Client: The surface I care about on this target is a helix edge flanked by loops. It is mostly greasy, with isoleucine, leucine and proline, but it also has a lysine and some exposed backbone. The target is a polyketide cyclase from an unclassified Oleiphilus, and the binder is a nanobody.
Target sequence: MSVNTIKMKQIFNAPVSEVFATLSDHNTFGKICGINMSRVVDGADGANGLGSVREIKIGILPGFEETITEFKPDEFIQYKITKGSPIKNHVGELRFSEEGGATTLDYTIELESKIPLTTSIISKGLEQGISKGLQKYAQSL
Starting nanobody: QVQLVESGGGLVQAGGSLRLSCAASGSISSAFLGGWYRQAPGKQRELVAAILSNGFTEYADSVKGRFTLSRDNAKNTVYLQMNSLKPEDTAVYYCNVLVWDPYWGQGTQVTVSS

The predicted pose of the binder on its target:
Amino acid sequence: MSVNTIKMKQIFNAPVSEVFATLSDHNTFGKICGINMSRVVDGADGANGLGSVREIKIGILPGFEETITEFKPDEFIQYKITKGSPIKNHVGELRFSEEGGATTLDYTIELESKIPLTTSIISKGLEQGISKGLQKYAQSL
Amino acid sequence: QVQLVESGGGLVQAGGSLRLSCAASGSISSAFLGGWYRQAPGKQRELVAAILSNGFTEYADSVKGRFTLSRDNAKNTVYLQMNSLKPEDTAVYYCNVLVWDPYWGQGTQVTVSS
Repeated sequence: MSVNTIKMKQIFNAPVSEVFATLSDHNTFGKICGINMSRVVDGADGANGLGSVREIKIGILPGFEETITEFKPDEFIQYKITKGSPIKNHVGELRFSEEGGATTLDYTIELESKIPLTTSIISKGLEQGISKGLQKYAQSL
Repeated sequence: QVQLVESGGGLVQAGGSLRLSCAASGSISSAFLGGWYRQAPGKQRELVAAILSNGFTEYADSVKGRFTLSRDNAKNTVYLQMNSLKPEDTAVYYCNVLVWDPYWGQGTQVTVSS
């Protein structure tokens, strides 16, 4: 049983404060990535911050939840699945840096499928969907 | 709760074709992953083909070019078209879907005679 790691890098022609604010907003992040996502629990120090929870829905089924487990403004976001999911051991990390007025995002996702032998196809599908959404957002700037 | 019913198996001569169907009851319209596995006597269950909700599809090397996986969302059914069948394809074929938890059908026997 192996864990796959997805690694994505995207450059945005915008300051890190703008990109971080956009991608840290759960509802906005879902729209960018094409994921039916909404915040269901506010964080202690901000609605989208540490301890906030977002629900991901697939069709009409009950959603699974991801919780923000680390939150460093303009620098870093970590989230983990905390309720339900077709995948296990799912950890996502968004690392932000700024150079010359542009922002670089390094986004990594670790995951393992609950169905044997399918982790690779799930990783490829997630990477394609997320990367396309981030590229489209970058182009809109 | 989701129940899966496979159909379309049977006895076929080598070189022949079969189309397996996996009809789902319950709320499966948004399954994250669907697919087919097979198990020959005395062997481990192996993945034959899988499709994600976004359309990504993978096949076992042994069936590439011969088998085609498809979905009919209106009928809540997954299909496996099996062409150019070989005796080595003889197995019980199981469909599965992954929503939040995996669901398995009861299996359908495919027997390919030489």

Consultant: Numbering both chains sequentially, the helix part runs from Ile121 to Gln128, with Lys124 as its positive charge. Around it lie the loops at Ile58 to Pro62, Pro86 to Ile87 and Ile115 to Thr118. The nanobody covers this area with its three binding loops and some framework. Every structure and every binding outcome here is a computer estimate, derived from predicted interfaces; none has been measured.

Client: Position 58, in the second binding loop, is my first question. Briefly: Glu58→Asp and predicted binding?

Consultant: The starting design has no reliably predicted placement, so I can't say what Glu58 touches. The swap is predicted to improve binding, and it becomes the reference. Asp58 rests against the target's Ile121 and forms a salt bridge with its Lys124. Opposite charges suit each other, though Glu is acidic too, so charge alone doesn't explain the gain.

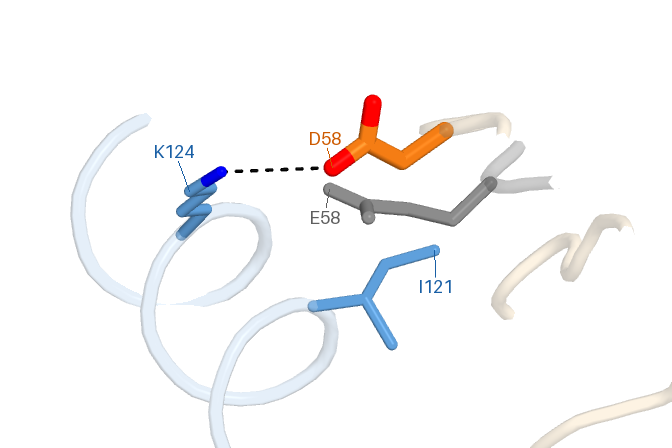
Close-up of Glu58→Asp, with the old side chain gray, the new one orange, and the target's Ile121 and Lys124 blue. In every panel, a dashed line is a polar contact in that particular model; the description keeps to bonds found in a majority of the models.

Client: Next, Leu52→Ile + Leu98→Tyr + Pro102→Arg. Leu52 is in the second loop, the other two in the third. Is the binder predicted to bind the target better with them?

Consultant: In the reference, Leu52 sits against the target's Ile122 and Gly125, Leu98 against Pro86, Lys114 and Ile115, and Pro102 against Ile115. With all three swaps the answer is no: binding is predicted to be worse, and the reference stays. The variant's placement is too uncertain to give new contacts. Bulk and charge arriving at a greasy patch may be part of it, but the three changes can't be separated.

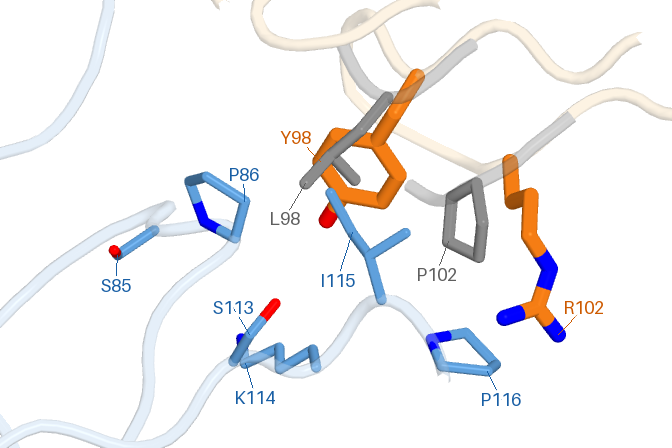
Close-up of Leu98→Tyr and Pro102→Arg, with target residues including Pro86, Lys114 and Ile115.

Client: Back to 58, where Asp now touches Ile121 and pairs with Lys124. I need a binder at least as good as the reference. Does the Asp58→Arg variant clear that bar?

Consultant: No, it falls far short in the predictions, so Asp58 stays. No trustworthy placement emerges for the variant. The likely reason is charge: Arg58 would put a positive group where the target already has Lys124, turning attraction into repulsion.

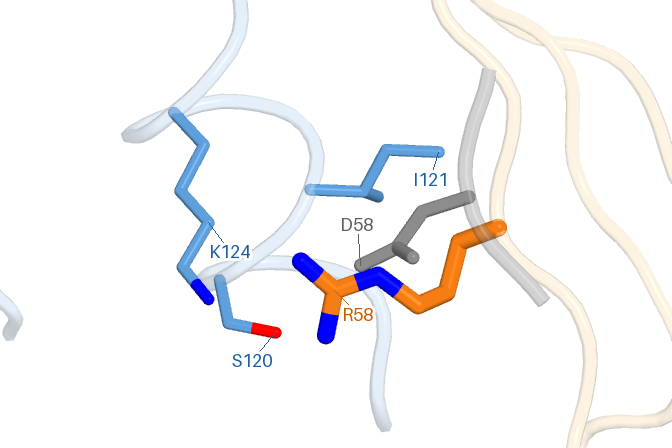
Close-up of Asp58→Arg, with the target's Ser120, Ile121 and Lys124.

Client: Phe56, in the same loop, lies across Ile121, Lys124, Gly125 and Gln128 of the target helix. What happens to predicted binding if we go with Phe56→Gly?

Consultant: It gets much weaker, by prediction, and the reference keeps Phe56. The model no longer commits to a way of docking. Glycine has no side chain, so the broad aromatic surface that covered the helix is simply gone, which probably accounts for the drop.

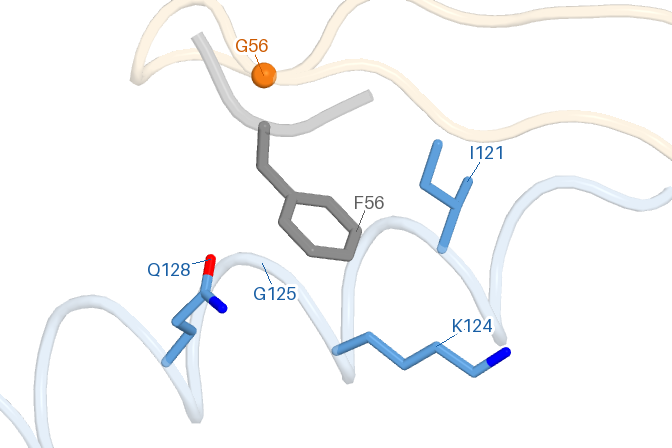
Close-up of Phe56→Gly, the variant laid onto the earlier design's pose, with the target's Ile121, Lys124, Gly125 and Gln128.

Client: In the third loop, Trp100 packs against the target's Leu61, Pro62, Gly63, Gly84 and Ser85, and its own backbone hydrogen-bonds to Lys114. What's the predicted binding verdict on Trp100→Arg?

Consultant: Favorable: stronger binding is predicted, and Arg100 joins the reference. Its side chain hydrogen-bonds to the target's backbone at Pro62 and Gly63 and still packs on Gly84, while the backbone bond to Lys114 is kept. Some aromatic packing is lost, but a polar side chain can satisfy exposed backbone in a way that may more than repay it.

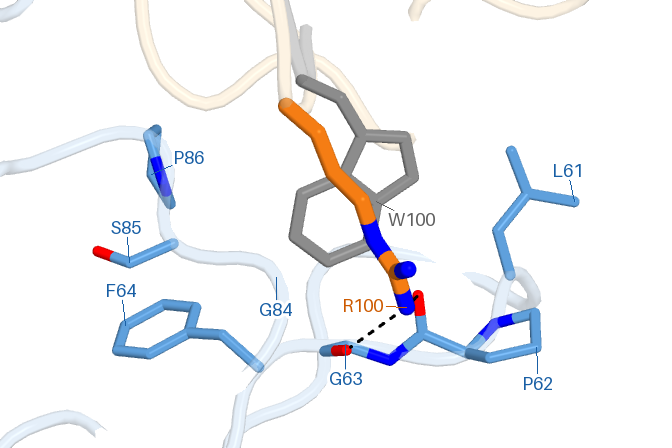
Close-up of Trp100→Arg, with target residues including Leu61, Pro62, Gly63 and Gly84.

Client: On to the first loop, with Ser30→Ile. If you can, please tell me: is the binder predicted to become less sticky toward the target?

Consultant: Ser30 in the reference uses its side chain to hydrogen-bond to the target's backbone at Ile58 and Leu61, and it packs on Leu61. With Ile there, yes, the binder is predicted to be less sticky, so Ser30 stays. Ile30 only grazes Ile58. It is greasy enough for the neighborhood but cannot make hydrogen bonds through its side chain, and that is the probable cost.

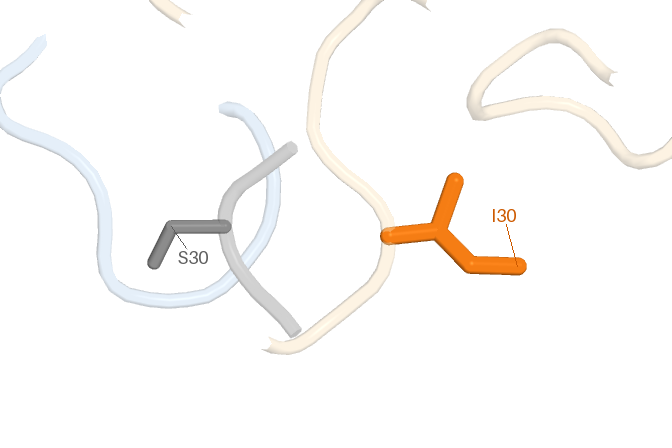
Close-up of Ser30→Ile, the old binder laid onto the new pose, with no target residue near enough to be drawn.

Client: Now a set of three: Ser29→Gly + Ser30→Asp + Asp58→Tyr. Briefly, what does it do to predicted binding?

Consultant: Ser29 has only light contact with the target's Ile58 and Gly59; Ser30 and Asp58 do the jobs already described. Together the swaps are predicted to impair binding, and none is kept. Gly29 has no lasting contact, Asp30 moves to Gly59, and Tyr58 still packs on Ile121 but loses the salt bridge to Lys124. Leu47 and Ala50 of the binder also lose contacts, with Thr118 and Ile121 respectively. The missing charge pair is a plausible contributor, but the trio doesn't show how much each swap matters.

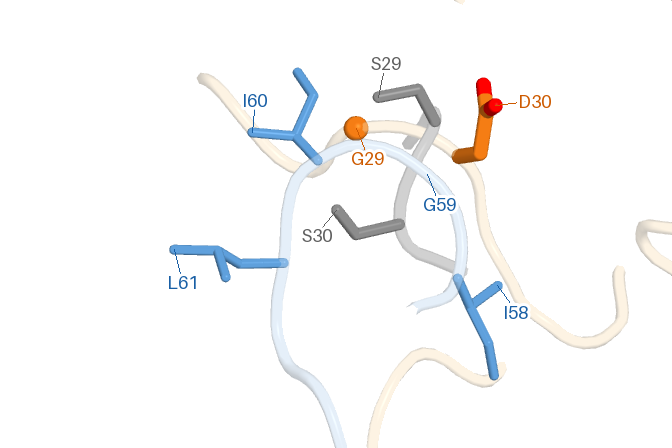
Close-up of Ser29→Gly and Ser30→Asp, with the target's Ile58, Gly59, Ile60 and Leu61.

Client: Is the binder predicted to bind the target better with Leu52→Met + Leu98→Phe? Leu52 packs on Ile122 and Gly125, and Leu98 on Pro86 and Ile115.

Consultant: Yes, better, according to the predictions, and both swaps enter the reference. Met52 and Phe98 touch the same target residues as the leucines did. Elsewhere, Leu47 gains Ile121, while Phe32 loses Ile87, Tyr37 loses Ile115 and Arg100 loses Gly84. That tally doesn't explain the gain. Both newcomers are hydrophobic, which at least suits the patches they face, and the credit is shared.

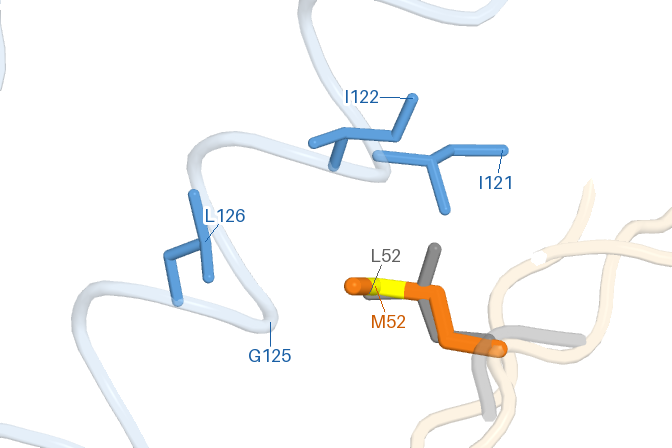
Close-up of Leu52→Met, with the target's Ile121, Ile122, Gly125 and Leu126.

Client: I need a binder at least as good as this new reference. Does the Ala31→Pro variant clear that bar? Ala31 is in the first loop and brushes the target's Ile58.

Consultant: No, it is predicted to fall short, and Ala31 remains. Pro31 brushes Ile58 just as Ala did. The losses are nearby and beyond: Ser30 gives up its hydrogen bond to the backbone of Ile58 and its packing on Leu61, and Leu47 lets go of Ile121. Proline stiffens a loop, which may disturb Ser30 next door.

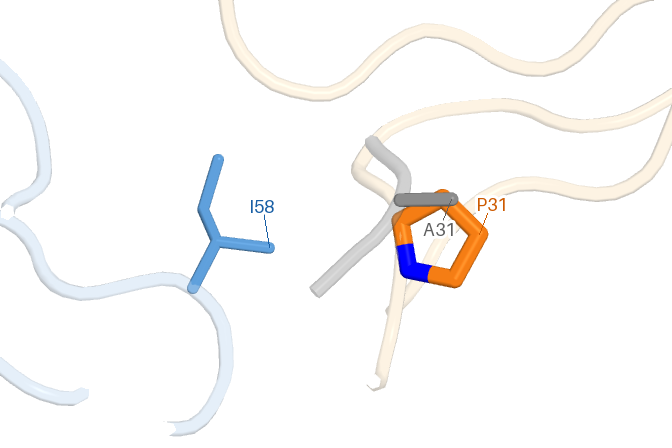
Close-up of Ala31→Pro, with the target's Ile58.

Client: What happens to predicted binding if we go with Ser30→Gly + Phe56→Tyr?

Consultant: In the current reference, Ser30 hydrogen-bonds to the backbone of Ile58 and packs on Leu61, and Phe56 covers Ile121, Lys124, Gly125 and Gln128. With the pair swapped, binding is expected to get weaker, so neither is adopted. Tyr56 keeps all four contacts, and Phe32 even gains Ile87. Gly30 only skims Ile58 and Leu61, having no side chain to hydrogen-bond with. That is the more visible loss, though the pair leaves the blame unsettled.

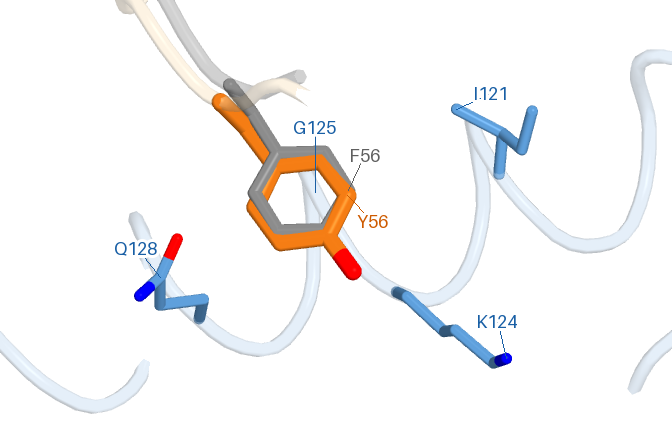
Close-up of Phe56→Tyr, with the target's Ile121, Lys124, Gly125 and Gln128.

Client: Same position, different chemistry: what's the predicted binding verdict on Ser30→Lys?

Consultant: Ser30's contacts are as before, with Ile58 and Leu61. The verdict is unfavorable: weaker binding is predicted, and Ser30 stays. Lys30 finds no lasting partner on the target, and Leu47 loses Ile121. A long, charged side chain may fit poorly where a small polar one was in place.

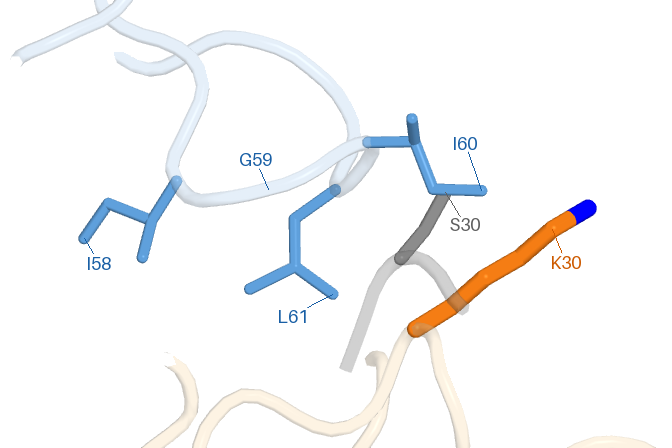
Close-up of Ser30→Lys, with the target's Ile58, Gly59, Ile60 and Leu61.

Client: Pro102, in the third loop, has no steady contact with the target in this reference. With Pro102→Ser, is the binder predicted to become less sticky?

Consultant: No, it is predicted to become stickier, and Ser102 is carried forward. Yet Ser102 doesn't touch the target either. The changes lie elsewhere: Phe32 gains Ile115 and Leu33 gains Ile122, while Leu47 loses Ile121. Any benefit would have to be indirect, and the contacts don't show how it arises.

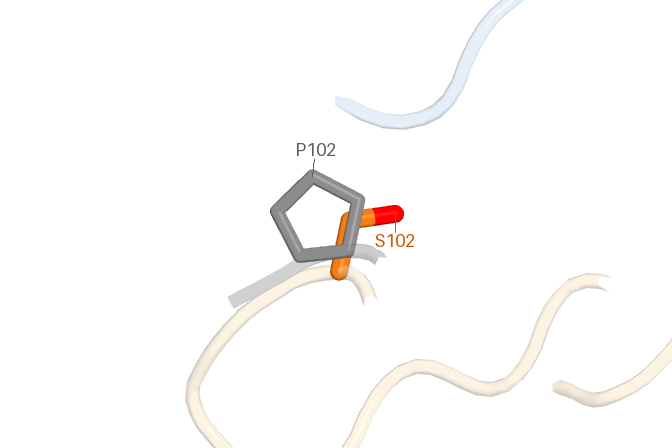
Close-up of Pro102→Ser, with no target residue near enough to be drawn.

Client: With Ser102 in place, I'd like to revisit position 30, where Ser still contacts Ile58 and Leu61. Briefly: Ser30→Lys and predicted binding?

Consultant: Impaired again, by prediction, so the reference is unchanged. This time Lys30 does pack, on the target's Ile60, but the hydrogen bond to the backbone of Ile58 is gone. That loss is the likeliest reason, since the new packing evidently doesn't make up for it.

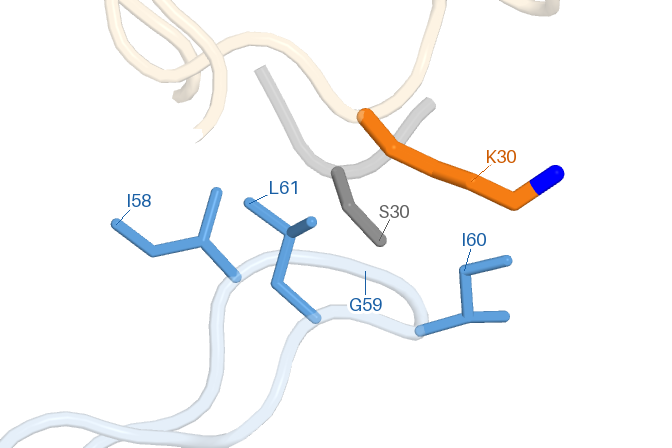
Close-up of Ser30→Lys in the Ser102 background, with the target's Ile58, Gly59, Ile60 and Leu61.

Client: Is the binder predicted to do better with Ser29→Asp + Ser30→Lys + Ala31→Pro? Ser29 and Ala31 touch the target only lightly, and Ser30 is as you just described.

Consultant: Yes, stronger binding is predicted, and all three swaps are carried forward. Asp29 packs on Gly59, Ile60 and Leu61, and its side chain hydrogen-bonds to the backbone of Ile60 and Leu61. Lys30 packs on Ile58, and Pro31 still just brushes it. Asp29 may take over the polar role Ser30 had. Lys30 alone did worse in this same background, and Pro31 alone did worse in an earlier one, but Asp29 has not been tried by itself, so the gain belongs to the combination.

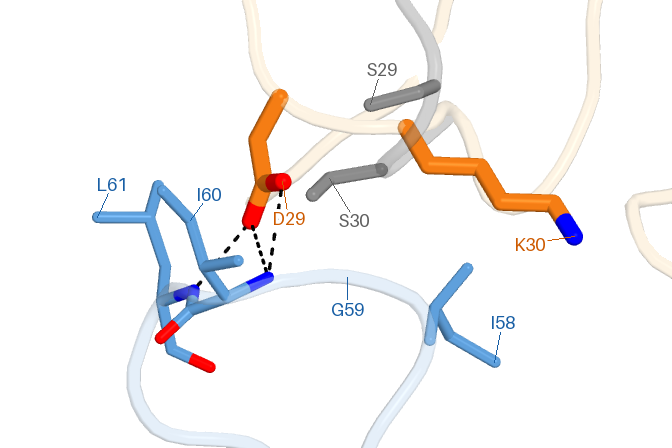
Close-up of Ser29→Asp and Ser30→Lys, the old binder laid onto the new pose, with the target's Ile58, Gly59, Ile60 and Leu61.

Client: Arg100 now packs only on the target's Leu61. I need something at least as good as the reference; does Arg100→Ser clear that bar?

Consultant: No, the prediction puts it below the bar, and Arg100 stays. Ser100 makes no lasting contact with the target. It is probably too short to replace the reach of Arg.

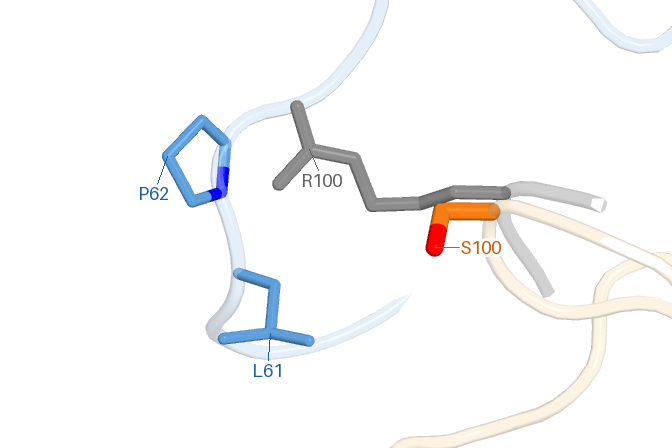
Close-up of Arg100→Ser, with the target's Leu61 and Pro62.

Client: What happens to predicted binding if we go with Phe32→Asn + Phe98→Asn? Phe32 packs on Ile58, Pro86, Ile115 and Ile122, and Phe98 on Pro86 and Ile115.

Consultant: It becomes far weaker in the predictions, and both Phe residues stay. No dependable placement is left to read contacts from. Asn is smaller and polar, probably a poor match for such a greasy patch. The pair changed together, so the split between them is unknown.

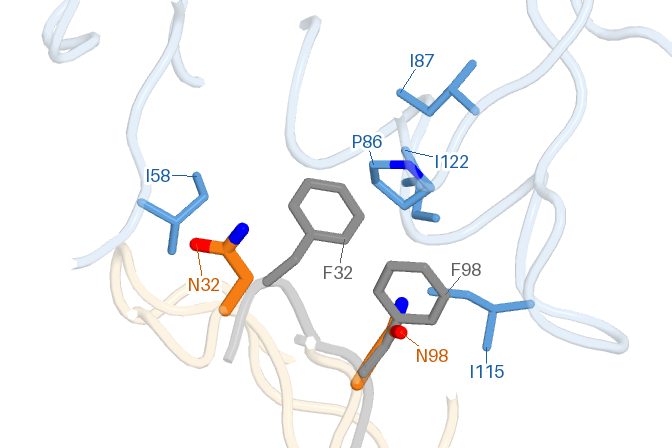
Close-up of Phe32→Asn and Phe98→Asn, the variant laid onto the earlier design's pose, with target residues including Ile58, Pro86, Ile115 and Ile122.

Client: So which design stands as the overall best?

Consultant: The reference that carries Asp29, Lys30, Pro31, Met52, Asp58, Phe98, Arg100 and Ser102. Its predicted binding is far stronger than the starting design's, and its modelled interface is confident.
Best design: QVQLVESGGGLVQAGGSLRLSCAASGSIDKPFLGGWYRQAPGKQRELVAAIMSNGFTDYADSVKGRFTLSRDNAKNTVYLQMNSLKPEDTAVYYCNVFVRDSYWGQGTQVTVSS

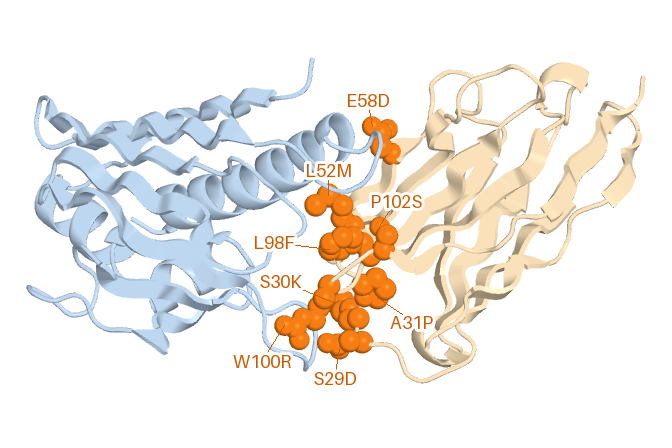
The whole complex, target pale blue and binder pale orange, with the side chains that differ from the start shown as orange spheres.

Client: What does this target want from a binder, then?

Consultant: The predictions favor an acid at 58, facing Lys124: Asp ranks above Glu, Arg is far worse, and Tyr did worse in company with other swaps. At 56 they favor a large aromatic over the helix. Gly is far worse there, while Tyr keeps Phe's contacts but was tested only alongside a loss at 30.

For the greasy patch around Pro86, Ile115 and Ile122, they favor hydrophobic side chains at 32, 52 and 98. Phe32, Met52 and Phe98 serve in the best design, and polar Asn at 32 and 98 together is strongly disfavored.

Near Ile58 to Leu61, the predictions favor polar side chains that can hydrogen-bond to exposed backbone. Ser30 does this alone; Lys30 is favored only together with Asp29 and Pro31. Ile at 30 is disfavored. At 100, Arg is preferred to both Trp and Ser. Ser102 is predicted to help without touching the target, for reasons that remain unclear.

Above all, the predictions favor avoiding positive charge beside Lys124, and not trimming away the side chains that cover the helix and the greasy patch.